The target is a cupin domain protein from Flavobacterium: MAIKEAIAELELKGDPVAKLMHKGIAFKVIVLAFKKGMTLKEHKTSVPTKLTVMNGKVNYIGASWNKIIDKYEEFDIPLEEIHAVEALEDSLCILIQGYRN

The starting binder is a nanobody (VHH): QVQLVESGGGLVQAGGSLRLSCAASGFPIRFYSMGWYRQAPGKQRELVAAIRPAGTTEYGDSVKGRFTISRGNAKNTVYLQMNSLSVEDTAVYYCARLDPYRTRLFNPGNYDYWGQGTQVTVSS

Structure prediction before any mutation:
């Protein structure tokens, strides 16, 4: 129950939560949960990754630009570019990730 | 290593203006909420202004309308423009970085790095 566990852990710890929902042969699915004002620290993504906002609103912050991603919108995260993600509202997101080639 | 260095403090007459700068190194400020705090003698540190990565700003009640926080991401620097200064604004002003996992801007315990501070003195 990855979504339920992510929400419960978020309320308990007060840190952003990433929970594995599915690990398949070709891809994995990760639940992200974070409260308004939380930021996933800057990092790079080295595998194909699609971010979907199921609830809330997030700000994808690239090196020189940003994009606001609203509820029910999808965004393909650019590979190998440093970025952070800021929650503009309490947010629940789904990441669909491939594997390294 | 993360470092925050404030500058621009000094002595100013009441009614005057001053602009503070906070040069950040060791991290790109565009990914972080940044804040200015101040501490007057015998008082606790209090939030003056903060700016979130999305560009939204918050201010302490005593400085609303007089102070403006901004940032230059290319220069990795946070600014505080202080107008209509009064004796009550006399304090050491600190630049600080919010822990990305914390949300409460008005809690100084939520900031993971602090500058050394710059003195602002307002004469009557």

The site spans strands and loops of the target. In CDR1 of the binder, R30 meets the target loop from G62 to W65, F31 sits among residues including I61 and I82, and Y32 contacts E42. CDR2 lies against target I61 and E86, while CDR3 reaches target G14 to P16 and the stretch around T39. Numbering runs sequentially along each chain and follows no antibody scheme.

All structures and outcomes here come from computational prediction, and none has been measured in an experiment. Each variant is built from the best design so far and compared with it.

## Positions 54 and 100

What happens when A54->H in CDR2 is paired with P100->Y in CDR3?

Predicted binding is far weaker, so the starting design stays. There, the A54 backbone hydrogen-bonds to target E86, while P100 pairs its backbone with target T39 and rests against T39 and K41. The variant has no reliable modelled placement, and this comparison cannot separate the two edits.

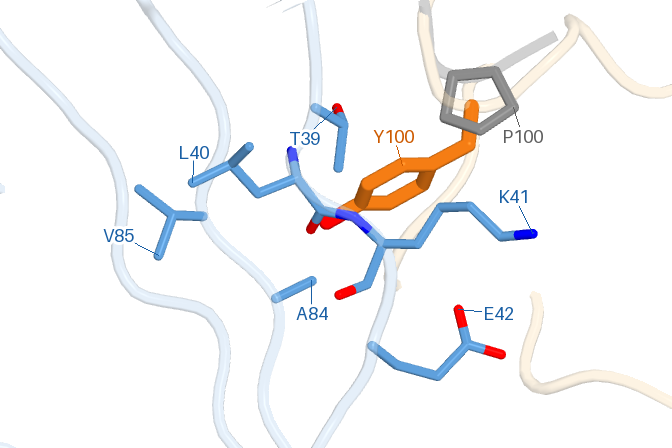
P100->Y is laid onto the earlier pose near target T39 and K41, with the old side chain gray, the new one orange and target residues blue. These views use one predicted model apiece and draw its polar contacts as dashes; the text goes by what most predictions agree on, which may be fewer bonds.

## Positions 32 and 52

How does the binder fare with Y32->R in CDR1 and R52->N in CDR2?

It is expected to be a much weaker binder, and neither edit is kept. Y32 lies against target E42 and hydrogen-bonds to it, whereas R52 only grazes G37 and E86. Arginine might seem a natural partner for E42, but no convincing complex emerges, and either edit could be responsible.

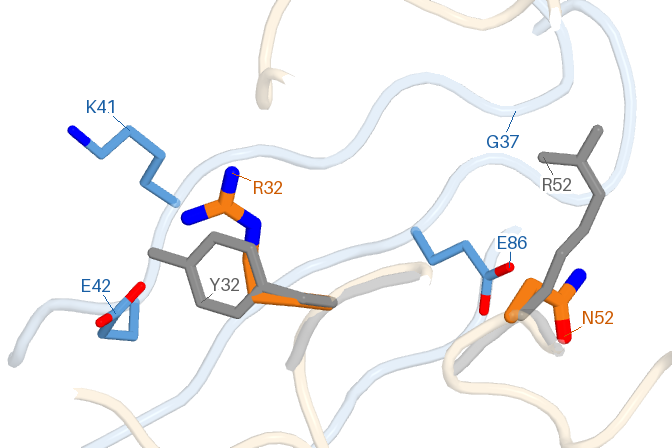
Y32->R and R52->N are overlaid on the earlier pose beside target G37, K41, E42 and E86.

## Position 54

What does A54->H do by itself?

Predicted binding is stronger, and this becomes the best design so far. Histidine keeps the backbone hydrogen bond to target E86, adds one from its side chain, and settles against E86 and L88. Its polar ring appears to reach surface that alanine cannot. This also points to P100->Y as the likely problem in the earlier pair.

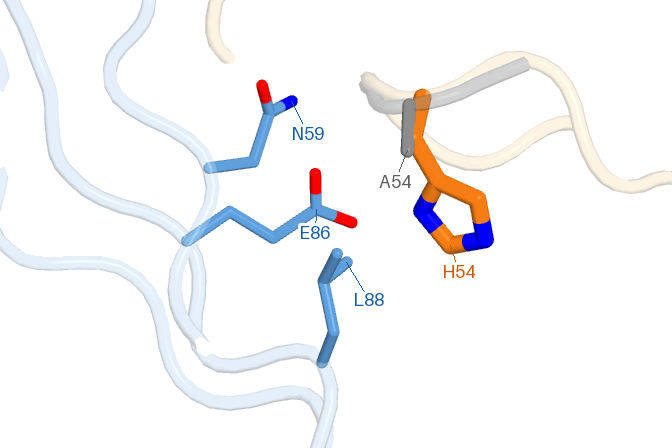
A54->H is shown with target N59, E86 and L88.

## Tyrosine at 31

With H54 in place, what comes of F31->Y in CDR1?

The variant is expected to bind far more weakly and is set aside. F31 nestles among target E42, I61, G62, I82, H83 and A84. Tyrosine adds only a hydroxyl, yet the binder's placement becomes uncertain, suggesting that this partly hydrophobic pocket lacks room or a partner for that group.

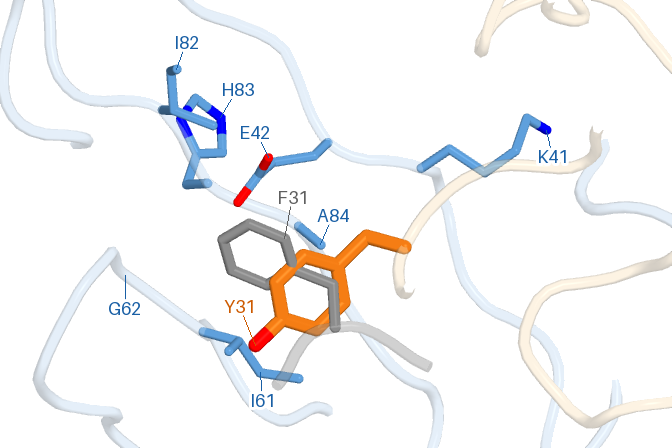
F31->Y appears among target residues including E42, I61, I82 and H83.

## Tryptophan at 31

And what of another aromatic edit, F31->W?

Again predicted binding is far weaker, so F31 stays. No dependable arrangement replaces the phenyl ring's contacts with target I61, I82 and their neighbours. Tryptophan is largely hydrophobic too, so its greater size or different shape may be the obstacle.

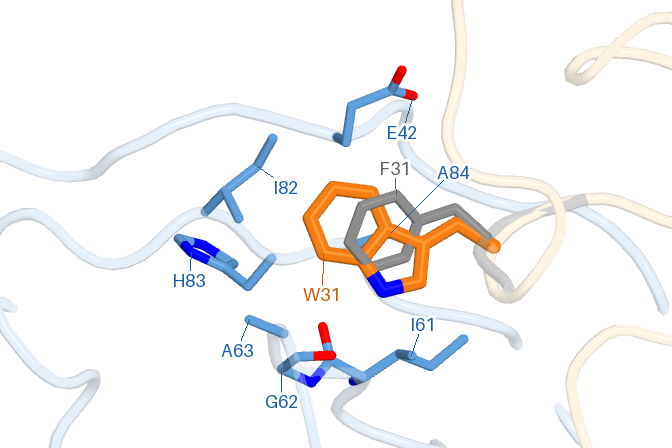
F31->W is placed on the earlier pose among target I61, G62, I82 and A84.

## Position 52

What is the effect of R52->L in CDR2?

A much weaker binder is predicted, and R52 is retained. Arginine only brushes target G37 and E86, so its contacts do not explain why the leucine variant lacks a clear binding position. Its charge near E86, or a role in supporting the binder's loops, could matter both here and in the variant carrying N52.

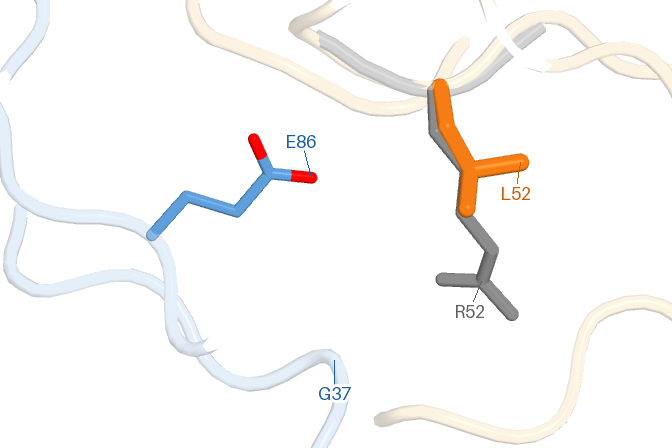
R52->L is superimposed on the earlier pose near target G37 and E86.

## Position 98

How does L98->K in CDR3 compare?

This variant is expected to be a stronger binder, and K98 is carried forward with H54. Leucine makes no lasting contact with the target, whereas lysine hydrogen-bonds to the backbone of target G37. Its long side chain ends in an amine suited to a backbone carbonyl. Binder T103 loses its contact with G37, apparently an affordable trade.

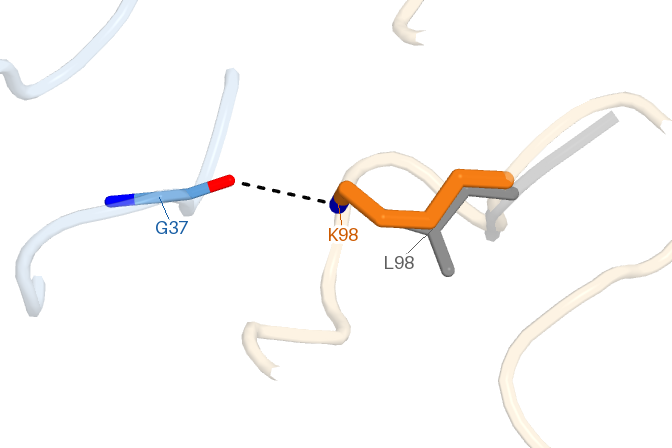
L98->K is shown beside target G37.

## Aspartate at 53

What follows from P53->D in CDR2?

Predicted binding falls sharply, and the edit is dropped. P53 rests on target I61 and E86, while the variant cannot be placed with confidence. Aspartate would bring a negative charge beside a hydrophobic residue and another acid, and it also removes proline's restraint on the loop.

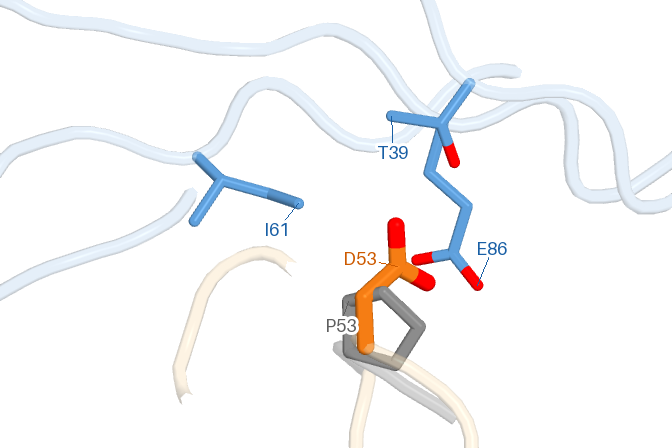
P53->D is laid onto the earlier pose with target T39, I61 and E86.

## Positions 28 and 106

What do P28->S in CDR1 and F106->R in CDR3 do together?

They give stronger predicted binding, and both join the best design so far. P28 only skims target E42, and S28 has no persistent target contact. Neither does phenylalanine or arginine at 106. The contacts leave the gain unexplained, and neither edit can be credited alone.

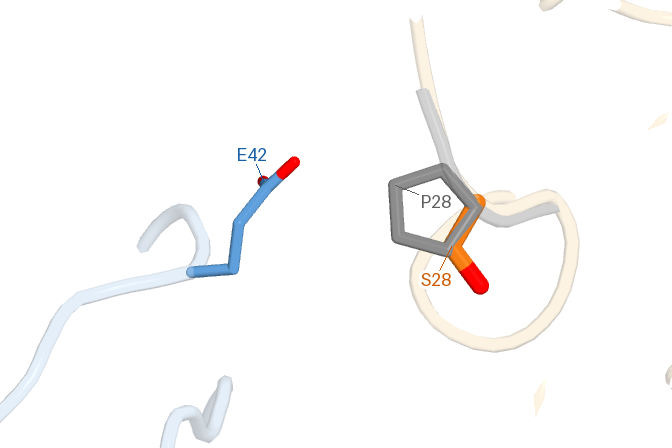
P28->S is shown near target E42.

## Threonine at 100

Where does P100->T in CDR3 leave the design?

Predicted binding is weaker, so P100 remains. Threonine preserves the backbone hydrogen bond and packing with target T39 but loses contact with K41. Binder R102 also loses its hydrogen bond to target G14 and its salt bridge with D15, although binder R30 gains contact with I61. Proline may hold CDR3 in a shape that positions R102.

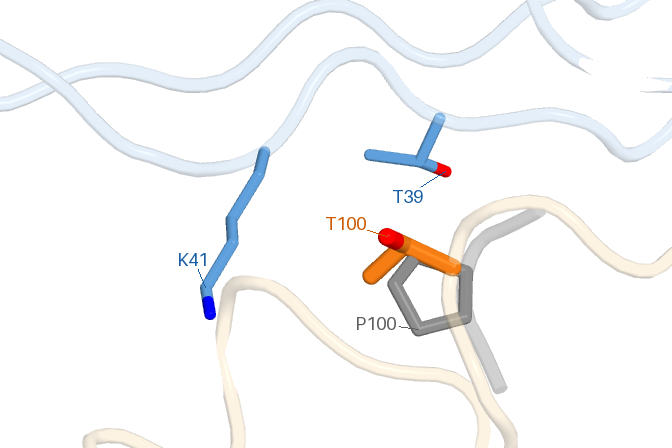
P100->T appears with target T39 and K41.

## Leucine at 53

How about a hydrophobic edit in CDR2, P53->L?

This is expected to be a far weaker binder and is not kept. Proline's fit against target I61 and E86 gives way to an uncertain complex. Since leucine and aspartate both fare badly, proline's compact ring or its backbone constraint probably matters more than hydrophobicity alone.

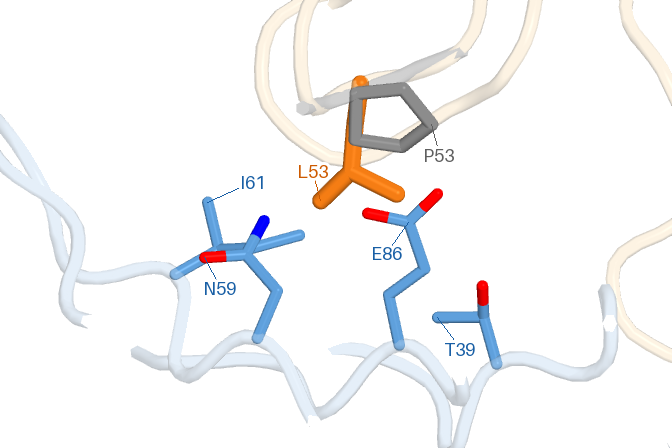
P53->L is overlaid on the earlier pose near target T39, N59, I61 and E86.

## Position 102

What does R102->F change in CDR3?

It makes predicted binding much weaker, and arginine stays. R102 forms a salt bridge with target D15 and a hydrogen bond to the backbone of G14. A phenylalanine side chain can supply neither, which plausibly explains why the variant finds no well-defined position on the target.

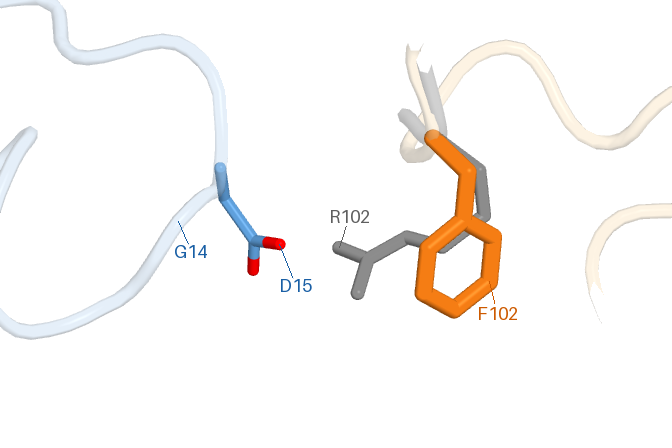
R102->F is set on the earlier pose beside target G14 and D15.

## Serine at 54

How does H54->S in CDR2 turn out?

The variant is expected to be a weaker binder, so H54 is kept. Serine retains the backbone hydrogen bond to target E86 but loses the side-chain bond and the packing against E86 and L88. Its contacts match those of alanine, suggesting that polarity needs sufficient reach to help here.

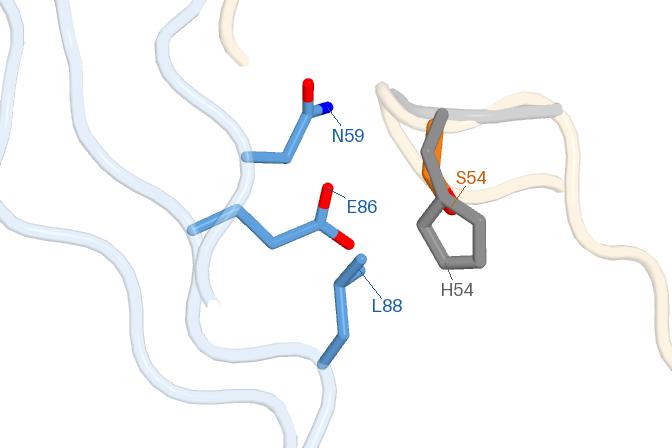
H54->S is shown with target N59, E86 and L88.

## Lysine at 31

What results from F31->K in CDR1?

Binding is predicted to be far weaker, and the edit is discarded. A flexible, charged chain replaces the ring lying between target I61, I82 and their neighbours, and no trustworthy placement results despite the nearby acidic E42. Together with tyrosine and tryptophan, this suggests a pocket selective for both shape and nonpolar character.

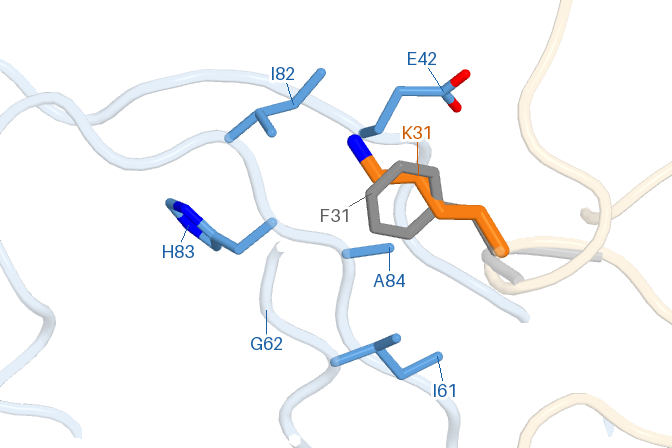
F31->K is superimposed on the earlier pose among target E42, I61, I82 and H83.

## Positions 30 and 101

What about R30->N in CDR1 combined with Y101->D in CDR3?

The pair yields much weaker predicted binding, and neither edit is adopted. R30 hydrogen-bonds to the backbone of target G62 and A63 and lies along A63 and S64, while Y101 covers target D15, P16 and K41. The variant's placement is unresolved. Asparagine may be too short, and aspartate may be repelled by D15, but their effects cannot be separated.

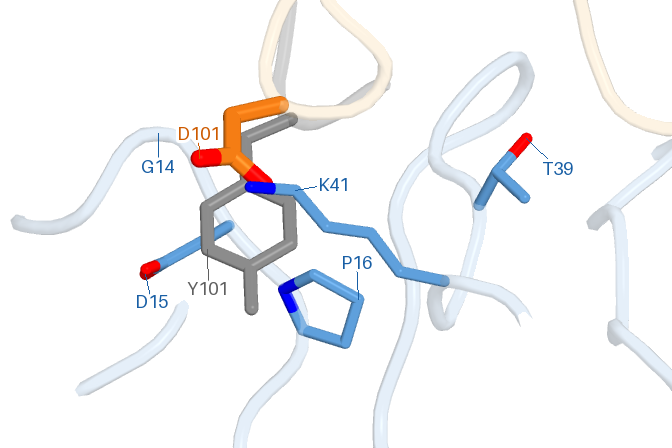
Y101->D is laid onto the earlier pose near target D15, P16 and K41.

## Tryptophan at 100

How does the design respond to P100->W in CDR3?

It is expected to become a far weaker binder, so proline is retained. P100 sits closely against target T39 and K41, whereas the tryptophan variant has no credible bound arrangement. Threonine costs less, so a bulky ring may add crowding to the loss of proline's rigidity, as tyrosine may also do.

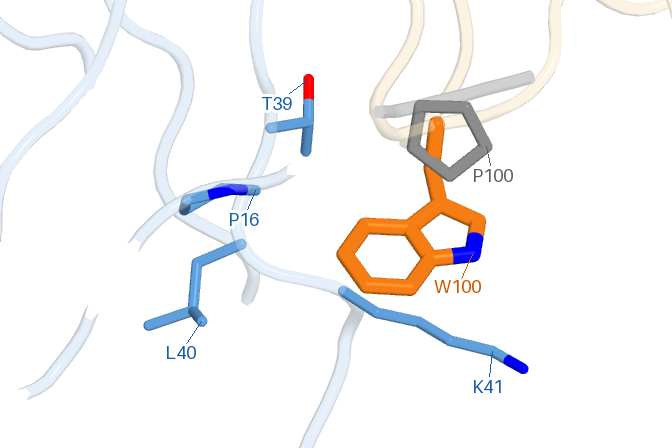
P100->W is placed on the earlier pose with target P16, T39, L40 and K41.

## The resulting design

Which design ranks highest overall?

It carries P28->S, A54->H, L98->K and F106->R, and is expected to be a much stronger binder than the start, with a confidently modelled interface.

Its sequence is: QVQLVESGGGLVQAGGSLRLSCAASGFSIRFYSMGWYRQAPGKQRELVAAIRPHGTTEYGDSVKGRFTISRGNAKNTVYLQMNSLSVEDTAVYYCARKDPYRTRLRNPGNYDYWGQGTQVTVSS

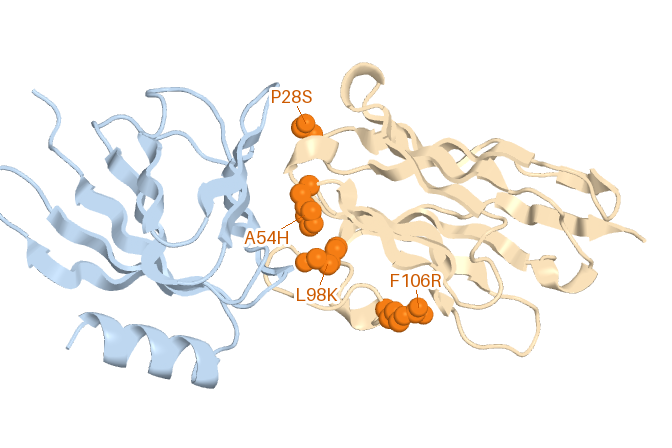
The whole final complex shows the target in pale blue and the binder in pale orange, with side chains that differ from the start as orange spheres.

What does this target want from a binder?

The predictions favor phenylalanine at binder position 31, in the pocket around target I61 and I82, and prolines at 53 and 100, against target I61 and T39 respectively. They also favor polar side chains with reach: histidine at 54 for target E86 and L88, lysine at 98 for the G37 backbone, and arginine at 102 for G14 and D15.

Binder R52 appears worth keeping despite its slight contact. R30, Y32 and Y101 also line the interface, though the evidence for them comes only from paired edits, as it does for S28 and R106.

The predictions disfavor a larger ring or a lysine at 31, aspartate or leucine at 53, small residues at 54, bulky aromatics at 100, and hydrophobic replacements for the arginines at 52 and 102.